The DUF2599 domain-containing protein of Gardnerella vaginalis poses a mixed chemical problem. Its site sets aromatic and aliphatic side chains beside basic and polar ones, so a binder must cover greasy surface while finding partners for the polar groups it buries.

Target sequence: MTSSQIDSWVNDPKQNIYGHSREDVIAYLRANYNPSYSFMSESKSSTWSNRWFSSGKWINRSGLVSLSLMPTDWVTVPHAAHATGPKAWETVKSRFGNDKEWRKYPWADESMLGQFKCHVGYGKLKVPYNLEPSREHFNPITCN

Starting design, a 64-residue helical minibinder: DEVEEFVKNYSFEDLKELARDKFADTVELIEAYANGDDSPEMWNFVQESLEILRELLEEIEERQ

All structures and changes in binding here are predictions, not measurements. Each candidate is compared with the parent sequence, the best design so far. Edits are always in the binder.

## Candidate 1

Would you expect E28Q and R54Q to help this binder engage the target?

Result: Yes, they are predicted to help, and both are carried forward. On helix 2, Q28 keeps hydrogen bonds to target S68 and N130, as an amide can, but loses the salt bridge to target R61 and contact with I59. On helix 3, Q54 gains contact with target Y18 and H20. Either edit could be responsible.

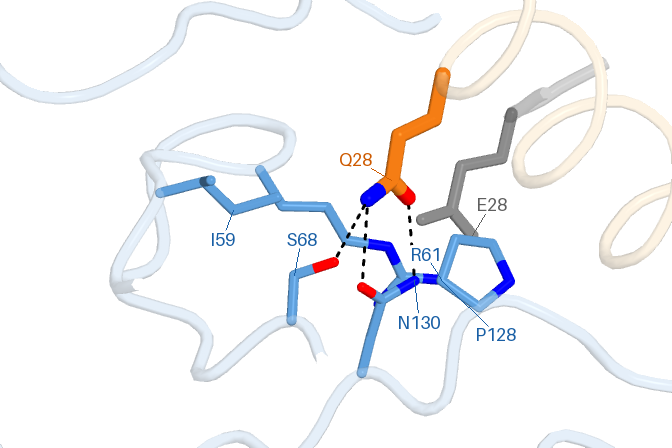
E28Q (old side chain gray, new orange) with target I59, R61, S68, P128 and N130 (blue). Each close-up shows one of several predicted models, with close polar atoms joined by dashes; the text follows the consensus of the predictions, so the two can differ.

## Candidate 2

Is the E17A, R20K, E55S variant a stronger binder in the model?

Result: No, it is predicted to be weaker. Alanine at helix 2 position 17 gives up a hydrogen bond to target N139 and packing against I141 and T142. The binder sits differently, with position 20 moving from target Y28 and N32 to K14 and Q15. Position 55 stays out of contact.

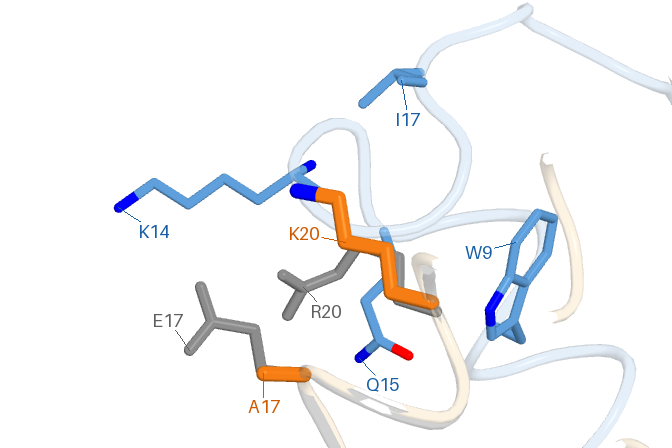
R20K and E17A with target W9, K14, Q15 and I17, the old binder overlaid on the new pose.

## Candidate 3

Could L29M, L50A and E51D weaken the interaction?

Result: Yes, weakening is predicted. The binder shifts, though M29 touches target M70 and P128 just as leucine does. On helix 3, A50 loses a glancing contact with target W9, and position 51 remains free. These small differences do not clearly explain the decline.

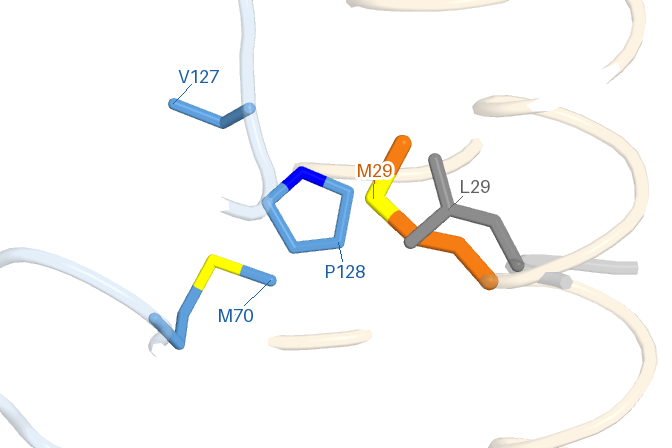
L29M with target M70, V127 and P128.

## Candidate 4

A colleague expects the L29M, F45M, E51R variant to bind more poorly than the parent sequence. Do you agree?

Result: The prediction supports your colleague. M29 gains target V127 while M45, on helix 3, loses it. R51 brings a positive charge near target K124, so repulsion may contribute.

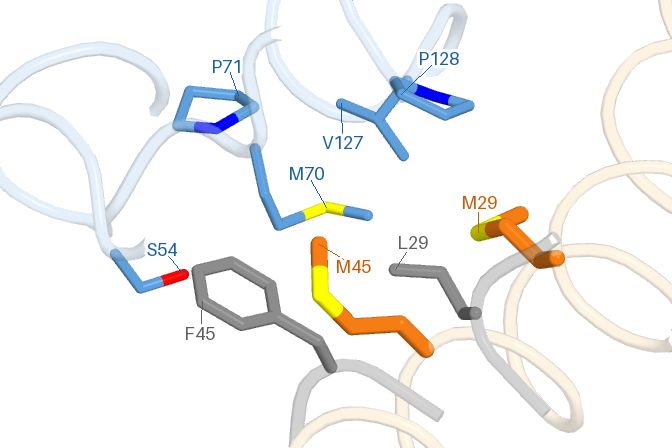
L29M and F45M with target M70, V127 and P128.

## Candidate 5

Should D21Y, F23V and I52V help the binder engage?

Result: No, they are predicted to hinder it greatly, leaving no reliable bound structure. In the parent sequence, D21 pairs with target K126, F23 covers a patch including target Y28, L29 and Y33, and I52 meets target L125. Removing a charge while shrinking two hydrophobic side chains may cost too much.

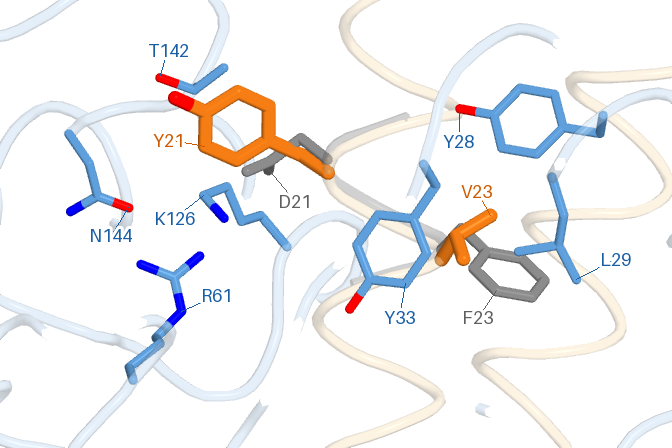
D21Y and F23V, overlaid on the earlier pose, with target Y28, L29, Y33 and K126.

## Candidate 6

Do Y10F, F45E and L57I give stronger predicted binding?

Result: No, predicted binding is about the same, and the parent sequence stays. In the binder's loop, F10 loses the hydrogen bond to target Y122 but keeps its ring packing. I57 loses target Y28. E45 trades contact with target V127 for a salt bridge to K124, which may offset the losses.

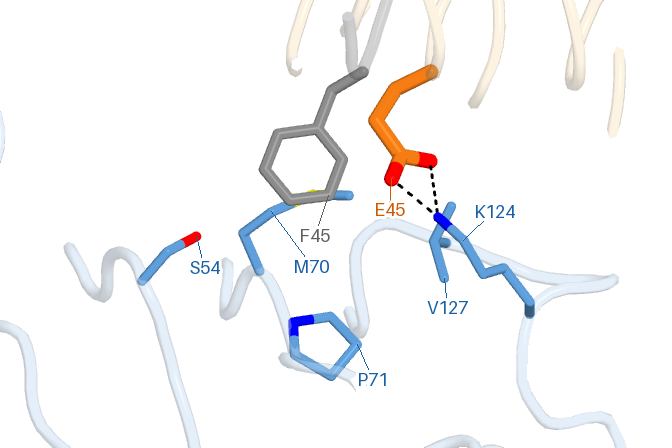
F45E with target M70, K124 and V127.

## Candidate 7

Could A24H, Q47E and L57P weaken the interaction?

Result: Yes, a large loss is predicted. Position 24 moves from target Y33 to a hydrogen bond with Y28, and E47 loses target Q15. P57 leaves target Y28 for Q15 and I17. Proline lacks a backbone amide hydrogen and may distort helix 3.

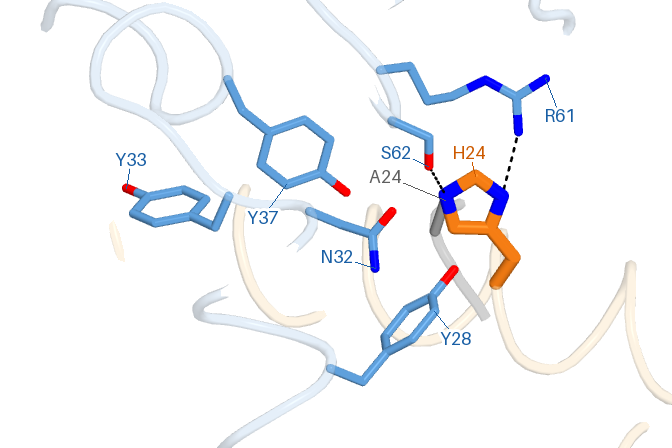
A24H with target Y28, N32 and Y33.

## Candidate 8

Your colleague predicts poorer binding with L18I, K22L and F23Y. What is your opinion?

Result: Predicted binding is far poorer, and the binder cannot be placed with confidence. In the parent sequence, L18 rests against target Y122, K22 hydrogen-bonds to the backbone of target L125, and F23 lies on a largely hydrophobic patch. A leucine side chain cannot make lysine's bond, which is one possible cause.

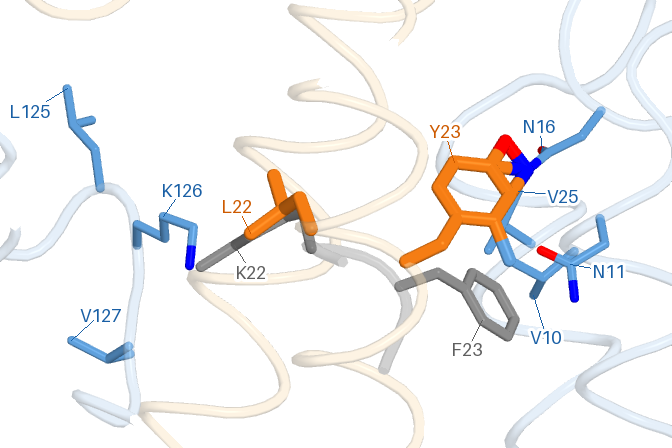
F23Y and K22L with target V25, L125, K126 and V127.

## Candidate 9

Would you expect D21E, A24V and Q47R to aid engagement?

Result: No, they are expected to hinder it severely, and no dependable complex emerges. The original residues meet target K126, Y33 and Q15, respectively. All three replacements are larger, so fit may suffer even though E21 keeps the negative charge.

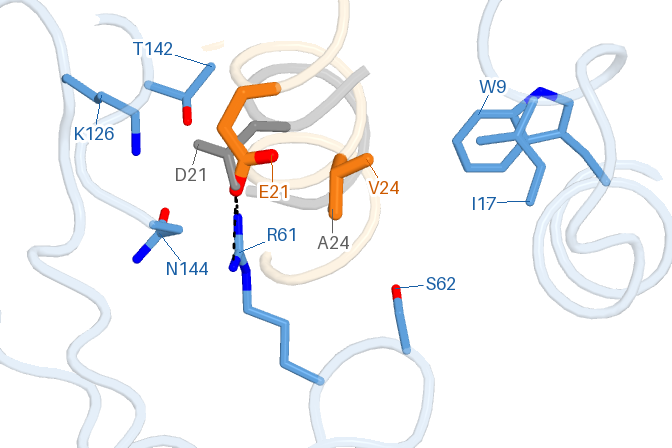
D21E and A24V with target R61, K126 and T142.

## Candidate 10

Is the F6W, L18F, D21Y variant expected to bind more strongly?

Result: No, it is predicted to be much weaker, and its placement is uncertain. In the parent sequence, F6 on helix 1 and L18 on helix 2 both touch target Y122. Bulkier groups may crowd that spot, while Y21 cannot form the salt bridge to target K126.

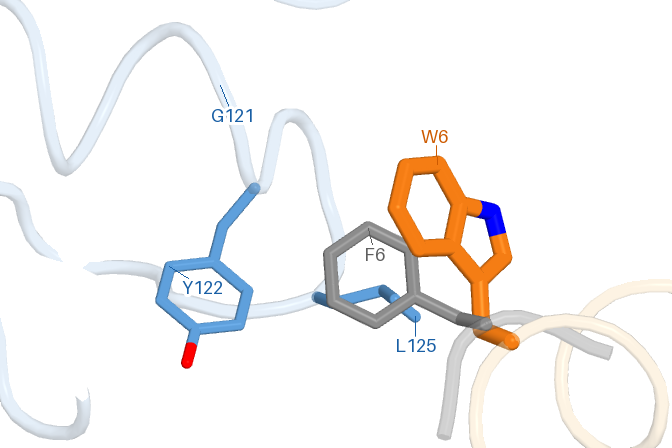
F6W, overlaid on the earlier pose, with target G121, Y122 and L125.

## Candidate 11

Might K22G, Q28L and I52Y loosen the interaction?

Result: Yes, predicted binding falls sharply, with no trustworthy pose. G22 and L28 lack the side-chain groups that hydrogen-bond to target L125, S68 and N130, and Y52 puts a large ring where isoleucine meets target L125. Any of these could contribute.

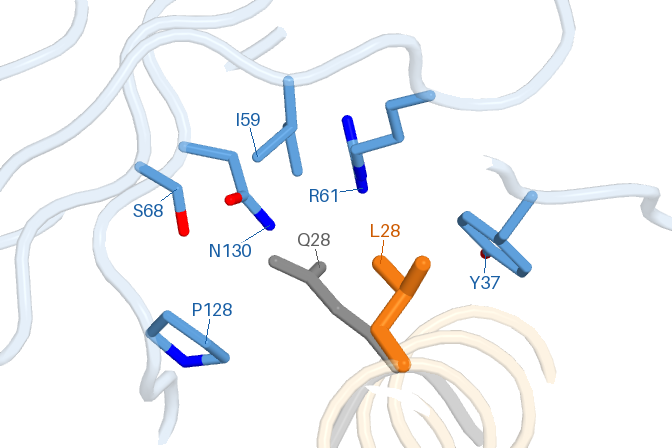
Q28L, overlaid on the earlier pose, with target S68, P128 and N130.

## Candidate 12

Is it true, as a colleague expects, that Y10L, L50F and E55D make binding poorer?

Result: Yes, far poorer in the model. L10 loses target Y122 and only grazes I141, and binder L18 also leaves Y122. F50 reaches target M1 and W9, while position 55 stays free. The added packing apparently cannot make up for the losses.

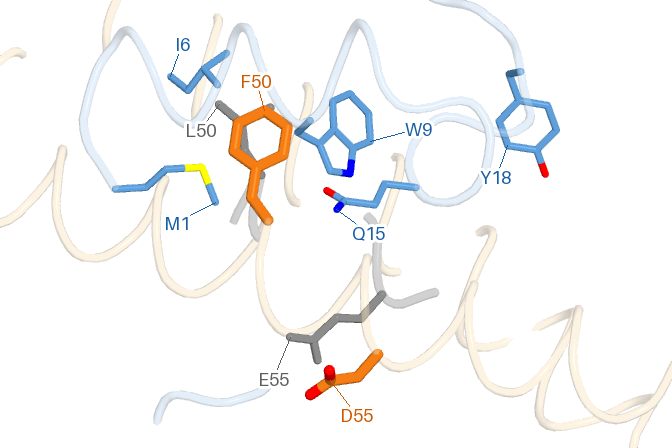
L50F and E55D with target M1, I6 and W9.

## Candidate 13

Would A19K, F45L and L50I help the binder engage?

Result: No, they are predicted to hinder it. L45 keeps target M70 but loses V127, and K19 and I50 lose light contacts with target Y28 and W9, respectively. Thinner hydrophobic packing is a plausible cause.

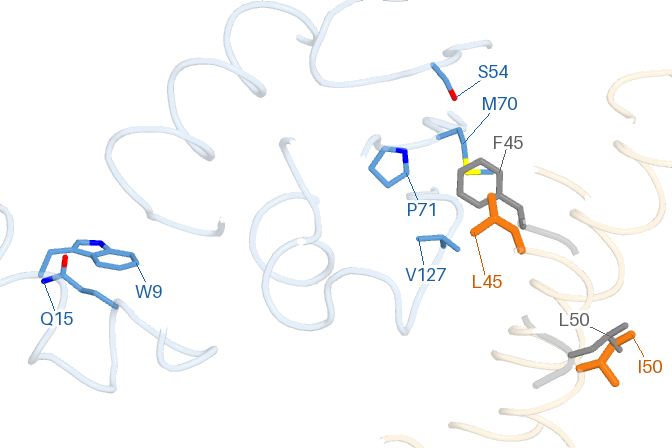
F45L and L50I with target W9, M70 and V127.

## Candidate 14

Is the Y10W, E17Y variant a stronger binder in the model?

Result: No, it is computed to be weaker. W10 still touches target Y122 but loses the hydrogen bond to it and contact with I141. Y17 packs against target I141 and T142 without glutamate's bond to N139. Extra aromatic surface seems a poor substitute here.

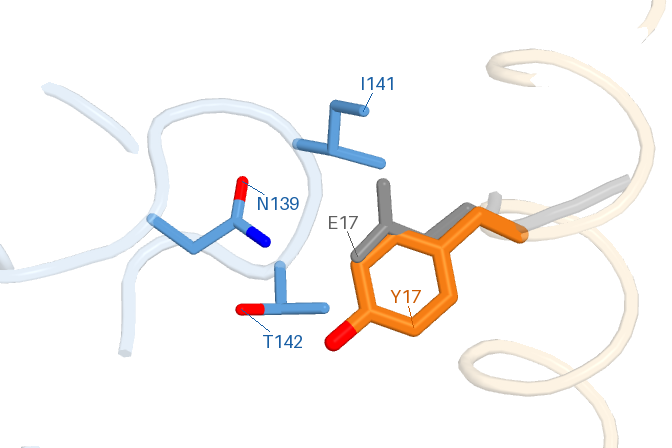
E17Y with target N139, I141 and T142, the old binder overlaid on the new pose.

## Candidate 15

Could F23K, A32M and A34L weaken the interaction?

Result: Unlikely; these helix 2 edits are predicted to strengthen it, and all are carried forward. K23 gives up phenylalanine's contacts with target M1, V25, Y28, L29 and Y33. As the binder shifts, position 32 moves from target F39 to M70, and the previously free position 34 joins binder I30 against target L29. The new hydrophobic packing may outweigh the losses, which include binder Y10's hydrogen bond to target Y122.

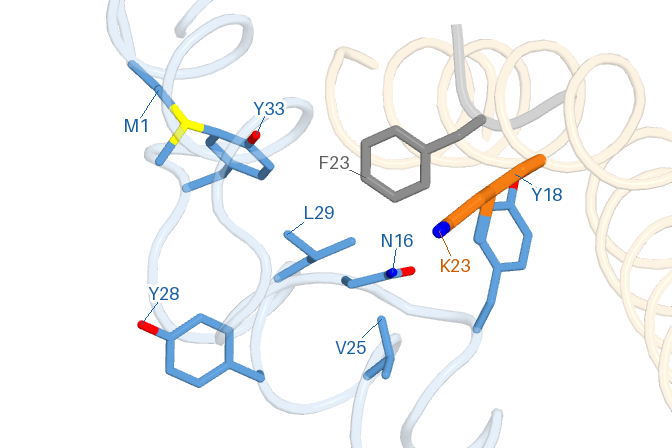
F23K with target M1, V25, Y28, L29 and Y33.

## Candidate 16

A colleague expects the Y10F, A24Q, V46I variant to bind more poorly than the parent sequence. Would you agree?

Result: No, it is predicted to bind more strongly, and the edits are kept. Y10 in this parent touches only target I141, whereas F10 also meets Y122, as binder L18 does again. Position 24 still skims target R61, and position 46 has no lasting contact. Shedding a hydroxyl that no longer bonds to the target may help, though no edit is tested alone.

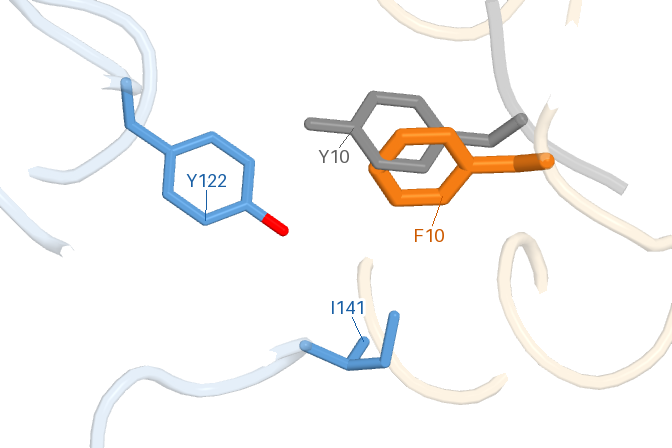
Y10F with target Y122 and I141, the old binder overlaid on the new pose.

## What this target wants

Candidate 16 is the best design, with far better predicted binding than the start. It carries Y10F, F23K, A24Q, E28Q, A32M, A34L, V46I and R54Q.

Final sequence: DEVEEFVKNFSFEDLKELARDKKQDTVQLIEMYLNGDDSPEMWNFIQESLEILQELLEEIEERQ

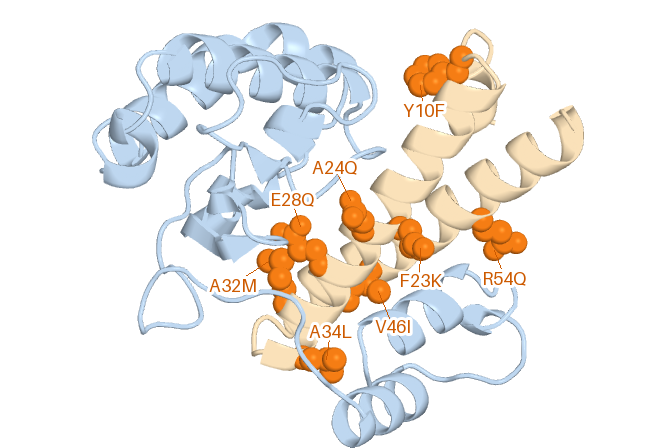
The final complex, with the target pale blue, the binder pale orange and side chains that differ from the start as orange spheres.

The predictions favor a polar row along binder helix 2: E17 for target N139, a short acidic D21 for target K126, K22 for the backbone of target L125, and an amide at 28 for target S68 and N130. Binder D25, never edited, also pairs with K126.

Around this row, they favor hydrophobic cover. Binder F6, F10 and L18 gather at target Y122, binder L29, M32 and F45 at target M70, binder L34 at target L29 and Y33, and binder L50 at target W9 and V10. Position 10 appears to suit a six-membered ring, while position 23 can do without one.

The predictions disfavor candidates that replace binder D21 or K22, strip hydrogen bonds from positions 17 or 28, put a positive charge near target K124, or introduce proline into helix 3. Because the edits always come in groups, each preference remains an inference.